Biochemist: The target is a bacterial P-II family nitrogen regulator: MASSENPEAAAPAPDTDLWMVVAIIQPFRLDAVTLALEAIGGFGGMTVSDCRGFGRGKVAARLAGGPRDGDRREGTDVVDFKTKTRIDIAVAGRDQADLVVETVARAAHTGRLGDGKIFLFPLARAVRVRTSEEDERAL

The starting binder is a nanobody: EVQLVESGGGVVQPGGSLRLSCVASRIDIGEYSFAWYRQTPGNQRDWLATISPKGYIAYADSVKGRFTVSRDNAKNTVYLQMNSLRPEDTALYYCRDVFLGYWGQGTLVTVSS

A model of the two together, with the target as the first chain:
Amino acid sequence: MASSENPEAAAPAPDTDLWMVVAIIQPFRLDAVTLALEAIGGFGGMTVSDCRGFGRGKVAARLAGGPRDGDRREGTDVVDFKTKTRIDIAVAGRDQADLVVETVARAAHTGRLGDGKIFLFPLARAVRVRTSEEDERAL
Amino acid sequence: EVQLVESGGGVVQPGGSLRLSCVASRIDIGEYSFAWYRQTPGNQRDWLATISPKGYIAYADSVKGRFTVSRDNAKNTVYLQMNSLRPEDTALYYCRDVFLGYWGQGTLVTVSS
């Protein structure tokens, strides 16, 4: 067997072909994203969470604006997080995952600051708690 | 108003092939995802395949390897090539614009010996 310097550490993700799509989007876009995802088919469901985000634009404005940035000077200078919606979608197959990413990106897009981000990363395993089905069958 | 018109359905023997067409008007198929569905009497529409503007394609497990979705932007047409057809593929077949939500009227496929 040919090997790299550290084949076990350099090995690609497990060959499950399972993916997690995580989207952080503006809350008011959730309905549009949900409808678009339902319509592409093959959709097994999603988990939605409320969260707060702090972005690069807020940091830059805070550093550049100084004391004249108005009503942000009450008490401690705590970062003003914006409300966001997090969506988690487990997907079997890289083609399906890429379709999901494109669908969410298009449905969540406004063109303005704060549209959010989408992350795609591999899953080593999936297990359905009720049935013990694994991987693709768990999704 | 957007219109989607399916065609290419018909009667075919098991193991046969058909190519369905979905011709769109008043919508640029290169800008939207399109999906194929099918429906048997008394059941919900089953998703089969979707093609995105960037060309990402997903298939339902029941048709993967037998069906192929494609499109021709110049003819503003989405296709479903169906090979190795089985009696359980008998259904009314629809195309759908995923983002705007438009449906076609459907084309009937009957697989019968």
């Amino acid at each position: 067997m040919a090997s790299s310097e550290n084949p076990e550490a350099a090995a690609p993700a497990p060959d499950t072909d399972l993916w997690m799509v995580v989207a952080i989007i503006q809350p008011f876009r959730l309905d549009a994203v949900t409808l678009a995802l339902e319509a592409i088919g093959g959709f097994g469901g999603m988990t939605v969470s409320d969260c707060r985000g702090f972005g690069r634009g807020k940091v830059a404005a805070r550093l550049a604006g100084g004391p004249r940035d108005g009503d942000r000077r009450e008490g401690t200078d705590v970062v003003d997080f914006k409300t966001k919606t997090r969506i988690d979608i487990a997907v079997a197959g890289r083609d399906q995952a890429d379709l999901v990413v494109e669908t969410v990106a298009r449905a969540a897009h406004t063109g303005r600051l704060g549209d959010g981000k989408i992350f795609l990363f591999p899953l080593a395993r999936a297990v359905r708690v009720r049935t013990s089905e694994e991987d693709e069958r768990a999704l | 108003e957007v219109q989607l018109v399916e065609s290419g359905g018909g009667v075919v023997q098991p193991g046969g092939s058909l190519r369905l067409s979905c011709v769109a008007s008043r919508i640029d198929i290169g800008e939207y995802s399109f999906a194929w569905y099918r429906q048997t009497p008394g059941n919900q529409r089953d998703w089969l395949a979707t093609i995105s503007p960037k060309g990402y394609i997903a298939y339902a497990d029941s048709v993967k390897g037998r069906f192929t979705v494609s499109r021709d932007n110049a003819k503003n047409t989405v296709y479903l090539q169906m090979n190795s057809l089985r009696p359980e593929d008998t259904a009314l077949y629809y195309c759908r614009d995923v983002f705007l939500g438009y449906w076609g009227q459907g084309t009937l496929v009957t697989v019968s010996s």

How does it sit?

Structural biologist: Every structure and outcome here comes from computation, not experiment. Numbering is sequential along each chain, not by an antibody scheme. The binder's Tyr37, Trp47 and Thr50 hydrogen-bond to the target backbone at Ala39 and Ile40, where a helix ends. CDR2 lies along another target helix, with binder Ser52 and the Lys54 backbone bonding to its Glu102. Further along, binder Glu31 and Phe99 meet target Arg106 and Ala107.

Biochemist: Call the best design so far the parent sequence. Is the binder mutation Pro53Lys harmful or helpful to the complex?

Structural biologist: Very harmful, the prediction says. This CDR2 proline rests against target Arg106, and with lysine no reliable binding mode emerges. Losing the ring's rigidity, or putting a positive charge beside arginine, could be responsible. Proline stays.

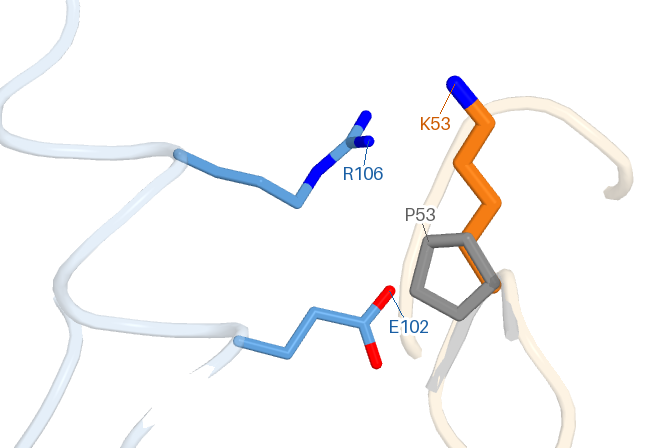
Pro53Lys overlaid on the earlier pose, with the old side chain gray, the new one orange and target Glu102 and Arg106 blue. Throughout, dashed lines are the polar contacts of just the one model drawn; the text counts only contacts that most of the models share.

Biochemist: Will the target be bound less tightly after Tyr56Asn/Ile57Val/Phe99Leu?

Structural biologist: No, about equally tightly in the model. In CDR2, Tyr56 lies against target Asp98, Leu99 and Glu102; asparagine gives up Leu99 but hydrogen-bonds to Glu102. Either residue at binder position 57 only grazes target Asp95. In CDR3, the new leucine loses target Ala107, and Arg96 leaves target Ala39. The added bond may offset those losses. The parent sequence stands.

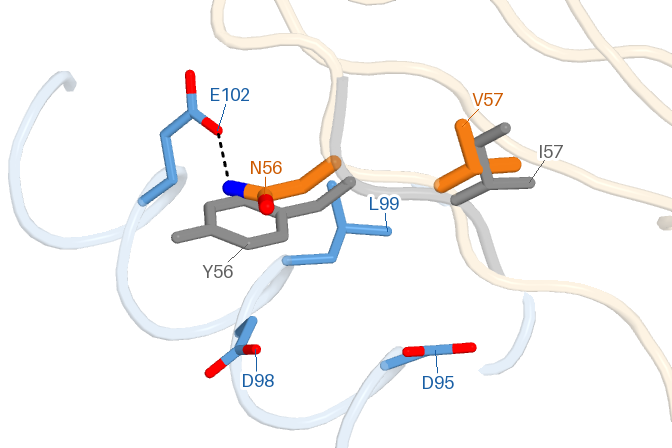
Tyr56Asn/Ile57Val beside target Asp95, Asp98, Leu99 and Glu102.

Biochemist: Does Tyr56Trp/Arg96Val reduce the binder's affinity?

Structural biologist: Yes, predicted affinity falls sharply, so both are dropped. Binder Tyr56 and Arg96 touch different target helices, and the variant cannot be placed with confidence. The bulkier ring, the loss of arginine, or both could be at fault.

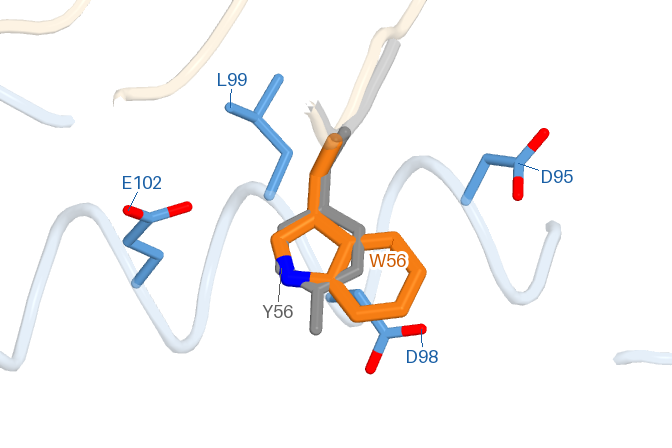
Tyr56Trp beside target Asp95, Asp98, Leu99 and Glu102.

Biochemist: Is Ser52Gly harmful or helpful?

Structural biologist: Strongly harmful, as computed. Glycine lacks the hydroxyl that bonds to target Glu102 and may also loosen CDR2. The binder's placement becomes uncertain, and serine stays.

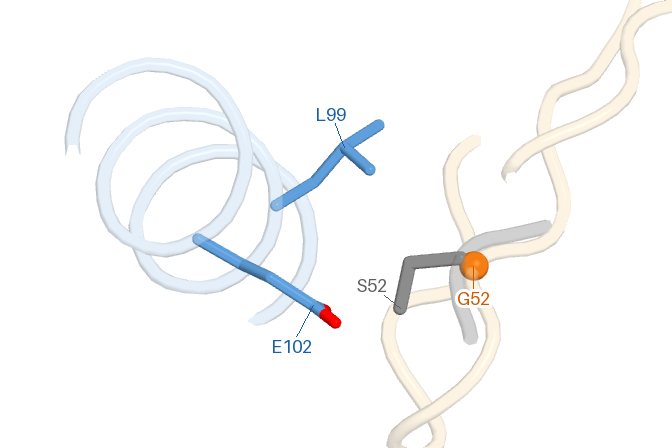
Ser52Gly overlaid on the earlier pose, near target Leu99 and Glu102.

Biochemist: Will binding be less tight after Gly30Ser/Ala58Val?

Structural biologist: No, it is predicted to be much tighter. In CDR2, Ala58 reaches only target Gln96, whereas branched valine also covers Asp95 and Leu99. Binder Phe99 gains contact with target Arg106 as binder Pro53 loses it. Position 30, in CDR1, has no stable contact either way, so valine's fuller packing is a plausible cause, though this step doesn't isolate it. Both mutations enter the parent sequence.

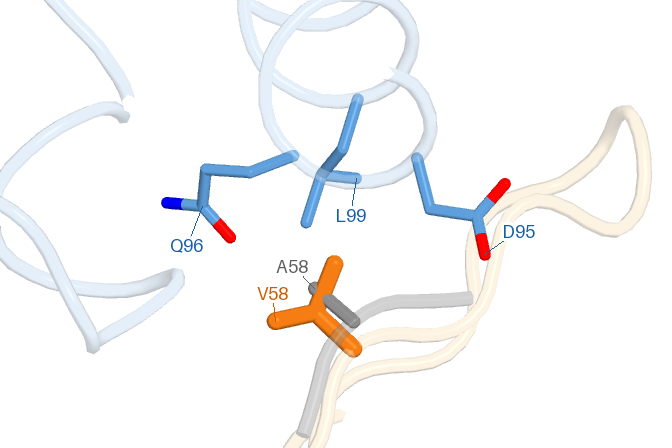
Ala58Val beside target Asp95, Gln96 and Leu99.

Biochemist: Does Glu31Lys/Phe99Leu reduce affinity?

Structural biologist: Yes, modelled affinity decreases. Binder residue 31, in CDR1, keeps its backbone bond to target Arg106. The binder's Phe99 now spans target Ala36, Thr103, Arg106 and Ala107, but leucine retains only Ala107. Target Glu102 also trades binder Tyr56 for Pro53. Reduced coverage or repulsion between lysine and arginine might explain it. Neither mutation is kept.

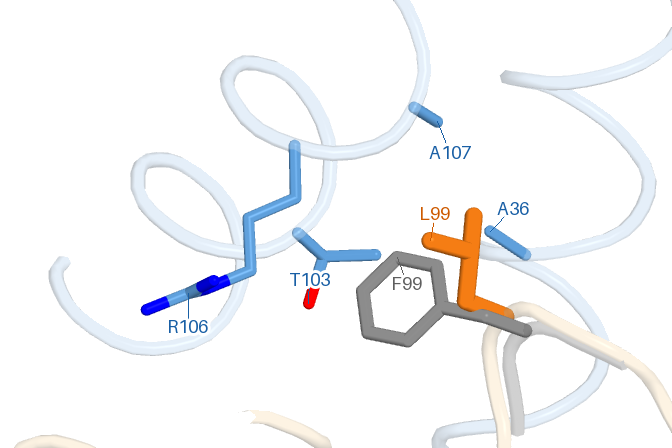
Phe99Leu beside target Ala36, Thr103, Arg106 and Ala107.

Biochemist: Does Ile57Thr harm or help the complex?

Structural biologist: It harms it greatly in the prediction. Isoleucine merely brushes target Asp95, yet threonine leaves no dependable pose. The contacts don't explain this, and isoleucine stays.

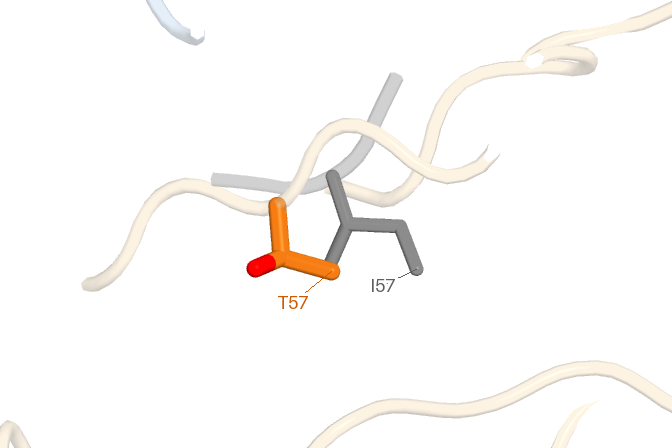
Ile57Thr, with no target residue near enough to draw.

Biochemist: Will the target be held less tightly after Glu31Asp?

Structural biologist: No, expected binding is about the same. The bond to target Arg106 uses the binder's backbone, so a shorter side chain of equal charge plausibly matters little. Binder Phe99 does lose target Ala107. The parent sequence is unchanged.

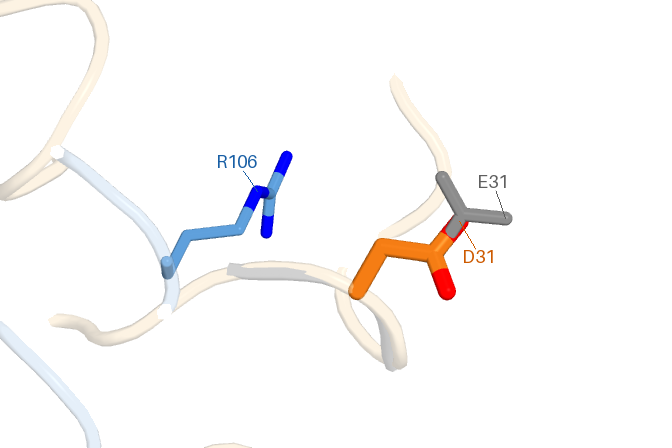
Glu31Asp beside target Arg106.

Biochemist: Does Glu31Ser/Ser52Glu/Phe99Met lower affinity?

Structural biologist: Yes, computed affinity drops steeply, with no trustworthy pose. Glutamate replaces a hydrogen-bond donor to target Glu102 with a like charge, methionine removes the ring lying across both target helices, and serine removes a negative charge near target Arg106. Any could contribute, and none is kept.

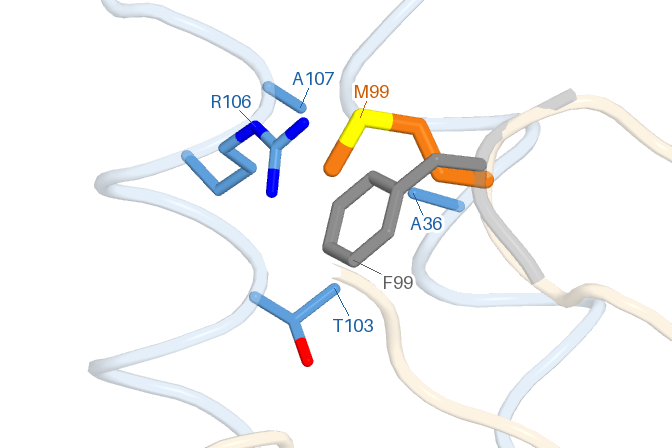
Phe99Met overlaid on the earlier pose, near target Ala36, Thr103, Arg106 and Ala107.

Biochemist: Is Tyr56Arg harmful or helpful?

Structural biologist: Helpful, by prediction. Arginine's long side chain preserves tyrosine's packing against target Asp98 and Leu99, and turns the Glu102 contact into a salt bridge. Positive charge seems to suit this acidic stretch. It joins the parent sequence.

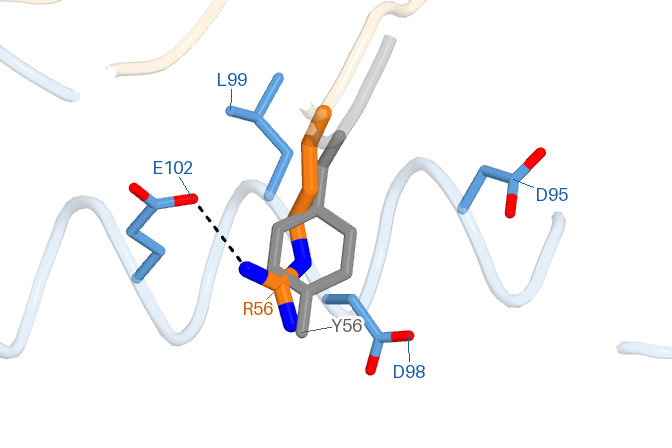
Tyr56Arg beside target Asp95, Asp98, Leu99 and Glu102.

Biochemist: Will binding be looser after Arg96Asn?

Structural biologist: Yes, far looser in the model, so arginine stays. It leans on target Ala39, and the shorter asparagine yields no convincing complex. That modest contact hardly explains so large a loss; perhaps arginine also supports CDR3's shape.

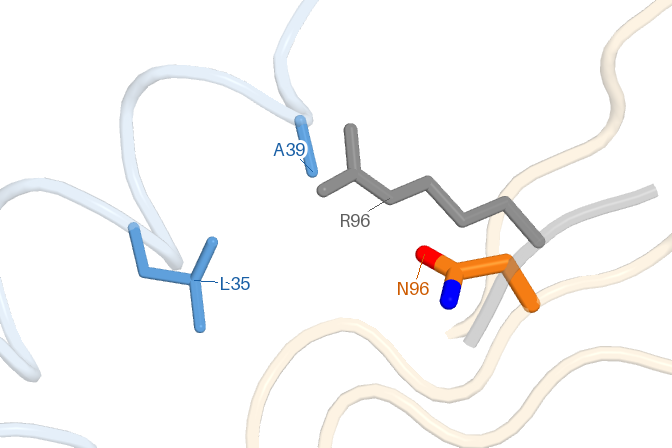
Arg96Asn beside target Leu35 and Ala39.

Biochemist: Does Asp28Ala/Ser33Phe/Thr50Ser reduce affinity?

Structural biologist: No, predicted affinity increases. In CDR1, Ser33 has no lasting contact, while phenylalanine spreads over target Leu99, Glu102, Thr103 and Arg106. Binder Ser50 keeps threonine's backbone bond and packing with target Ile40 but lets go of Leu99. Binder position 28 stays out of steady contact. Elsewhere, binder Ser52 gains packing against target Glu102, and binder Arg96 leaves target Ala39. The ring may fill unused space, but the mutations aren't separated. All three carry forward.

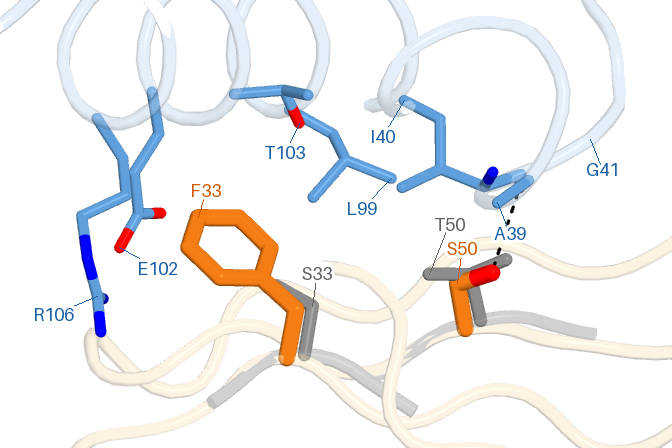
Ser33Phe/Thr50Ser beside target Ile40, Leu99, Glu102, Thr103 and Arg106.

Biochemist: Is Ala35Tyr harmful or helpful?

Structural biologist: Very harmful, as modelled. This CDR1 alanine scarcely reaches target Ala39. Tyrosine presses on Ala39 and Ile40, and binder Arg56 gains a salt bridge to target Asp98. But binder Ser50 loses its bond and packing with target Ile40, and binder Trp47 loses target Gly42. The large ring probably wedges that region apart. Alanine stays.

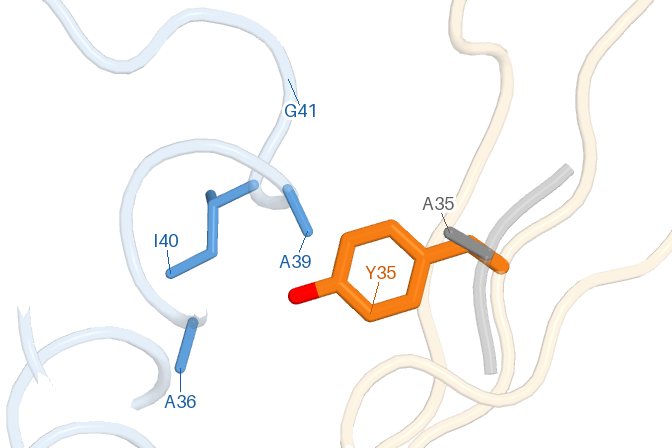
Ala35Tyr beside target Ala36, Ala39, Ile40 and Gly41.

Biochemist: Will the target be bound less tightly after Arg56Tyr/Ile57Thr/Val58Gly?

Structural biologist: No, about as tightly, the prediction suggests. Tyrosine keeps target Asp98 and Leu99 but forfeits the Glu102 salt bridge. Glycine only skims the helix that valine packs against, and threonine grazes it where isoleucine has no steady contact. The contacts don't explain this tolerance, and Ile57Thr's earlier result suggests that context matters. The parent sequence stands.

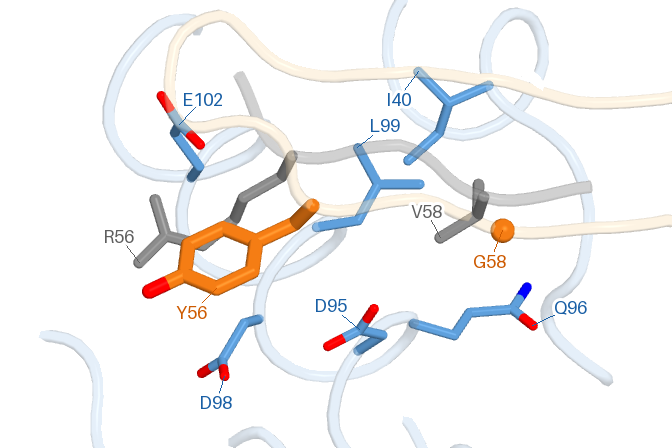
Arg56Tyr/Val58Gly beside target Asp95, Gln96, Asp98, Leu99 and Glu102.

Biochemist: Does Ser52Gly reduce affinity in this parent sequence?

Structural biologist: Yes, computed affinity decreases, though less drastically than before. Target Glu102 loses its hydrogen bonds to both binder Ser52 and the Lys54 backbone. Binder Arg56 leaves target Leu99, gaining packing against Glu102 and a salt bridge to Asp98, apparently without making up the loss. Serine stays.

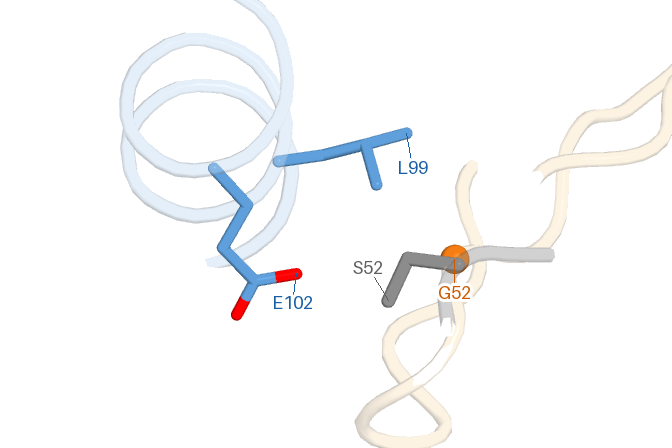
Ser52Gly beside target Leu99 and Glu102.

Biochemist: Which design is best overall?

Structural biologist: The one carrying Asp28Ala/Gly30Ser/Ser33Phe/Thr50Ser/Tyr56Arg/Ala58Val. It is predicted to bind far better than the start, with a confidently modelled interface: EVQLVESGGGVVQPGGSLRLSCVASRIAISEYFFAWYRQTPGNQRDWLASISPKGRIVYADSVKGRFTVSRDNAKNTVYLQMNSLRPEDTALYYCRDVFLGYWGQGTLVTVSS

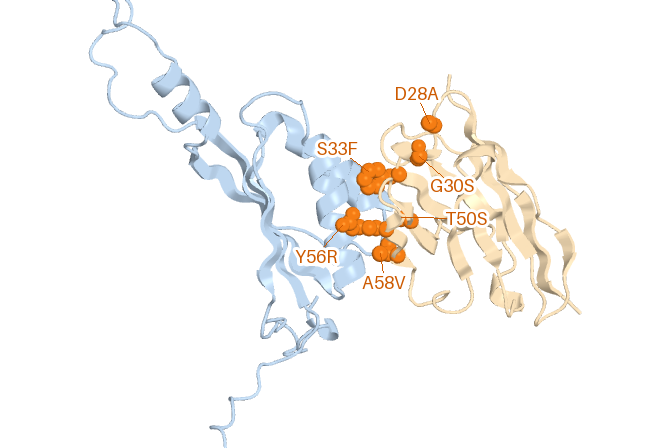
The final complex, with the target pale blue, the binder pale orange and side chains that differ from the start as orange spheres.

Biochemist: What does this target want from a binder?

Structural biologist: The predictions favor a grip on two neighboring patches. At target Ala39 and Ile40, binder Tyr37, Trp47 and a small hydroxyl residue at 50 bond to the backbone, while binder Val98 packs alongside and position 35 stays small.

Along the other helix, target Glu102 is best served by binder Ser52, the Lys54 backbone and Arg56. The favored design covers that helix with phenylalanines at binder positions 33 and 99 and valine at 58, although those were only changed in combinations, and positions 56 to 58 admit another solution.

The predictions argue against glycine at binder position 52, lysine for Pro53, a bulky ring at 35, Ile57Thr on its own, and replacing Arg96, even though the last two positions have little contact with the target.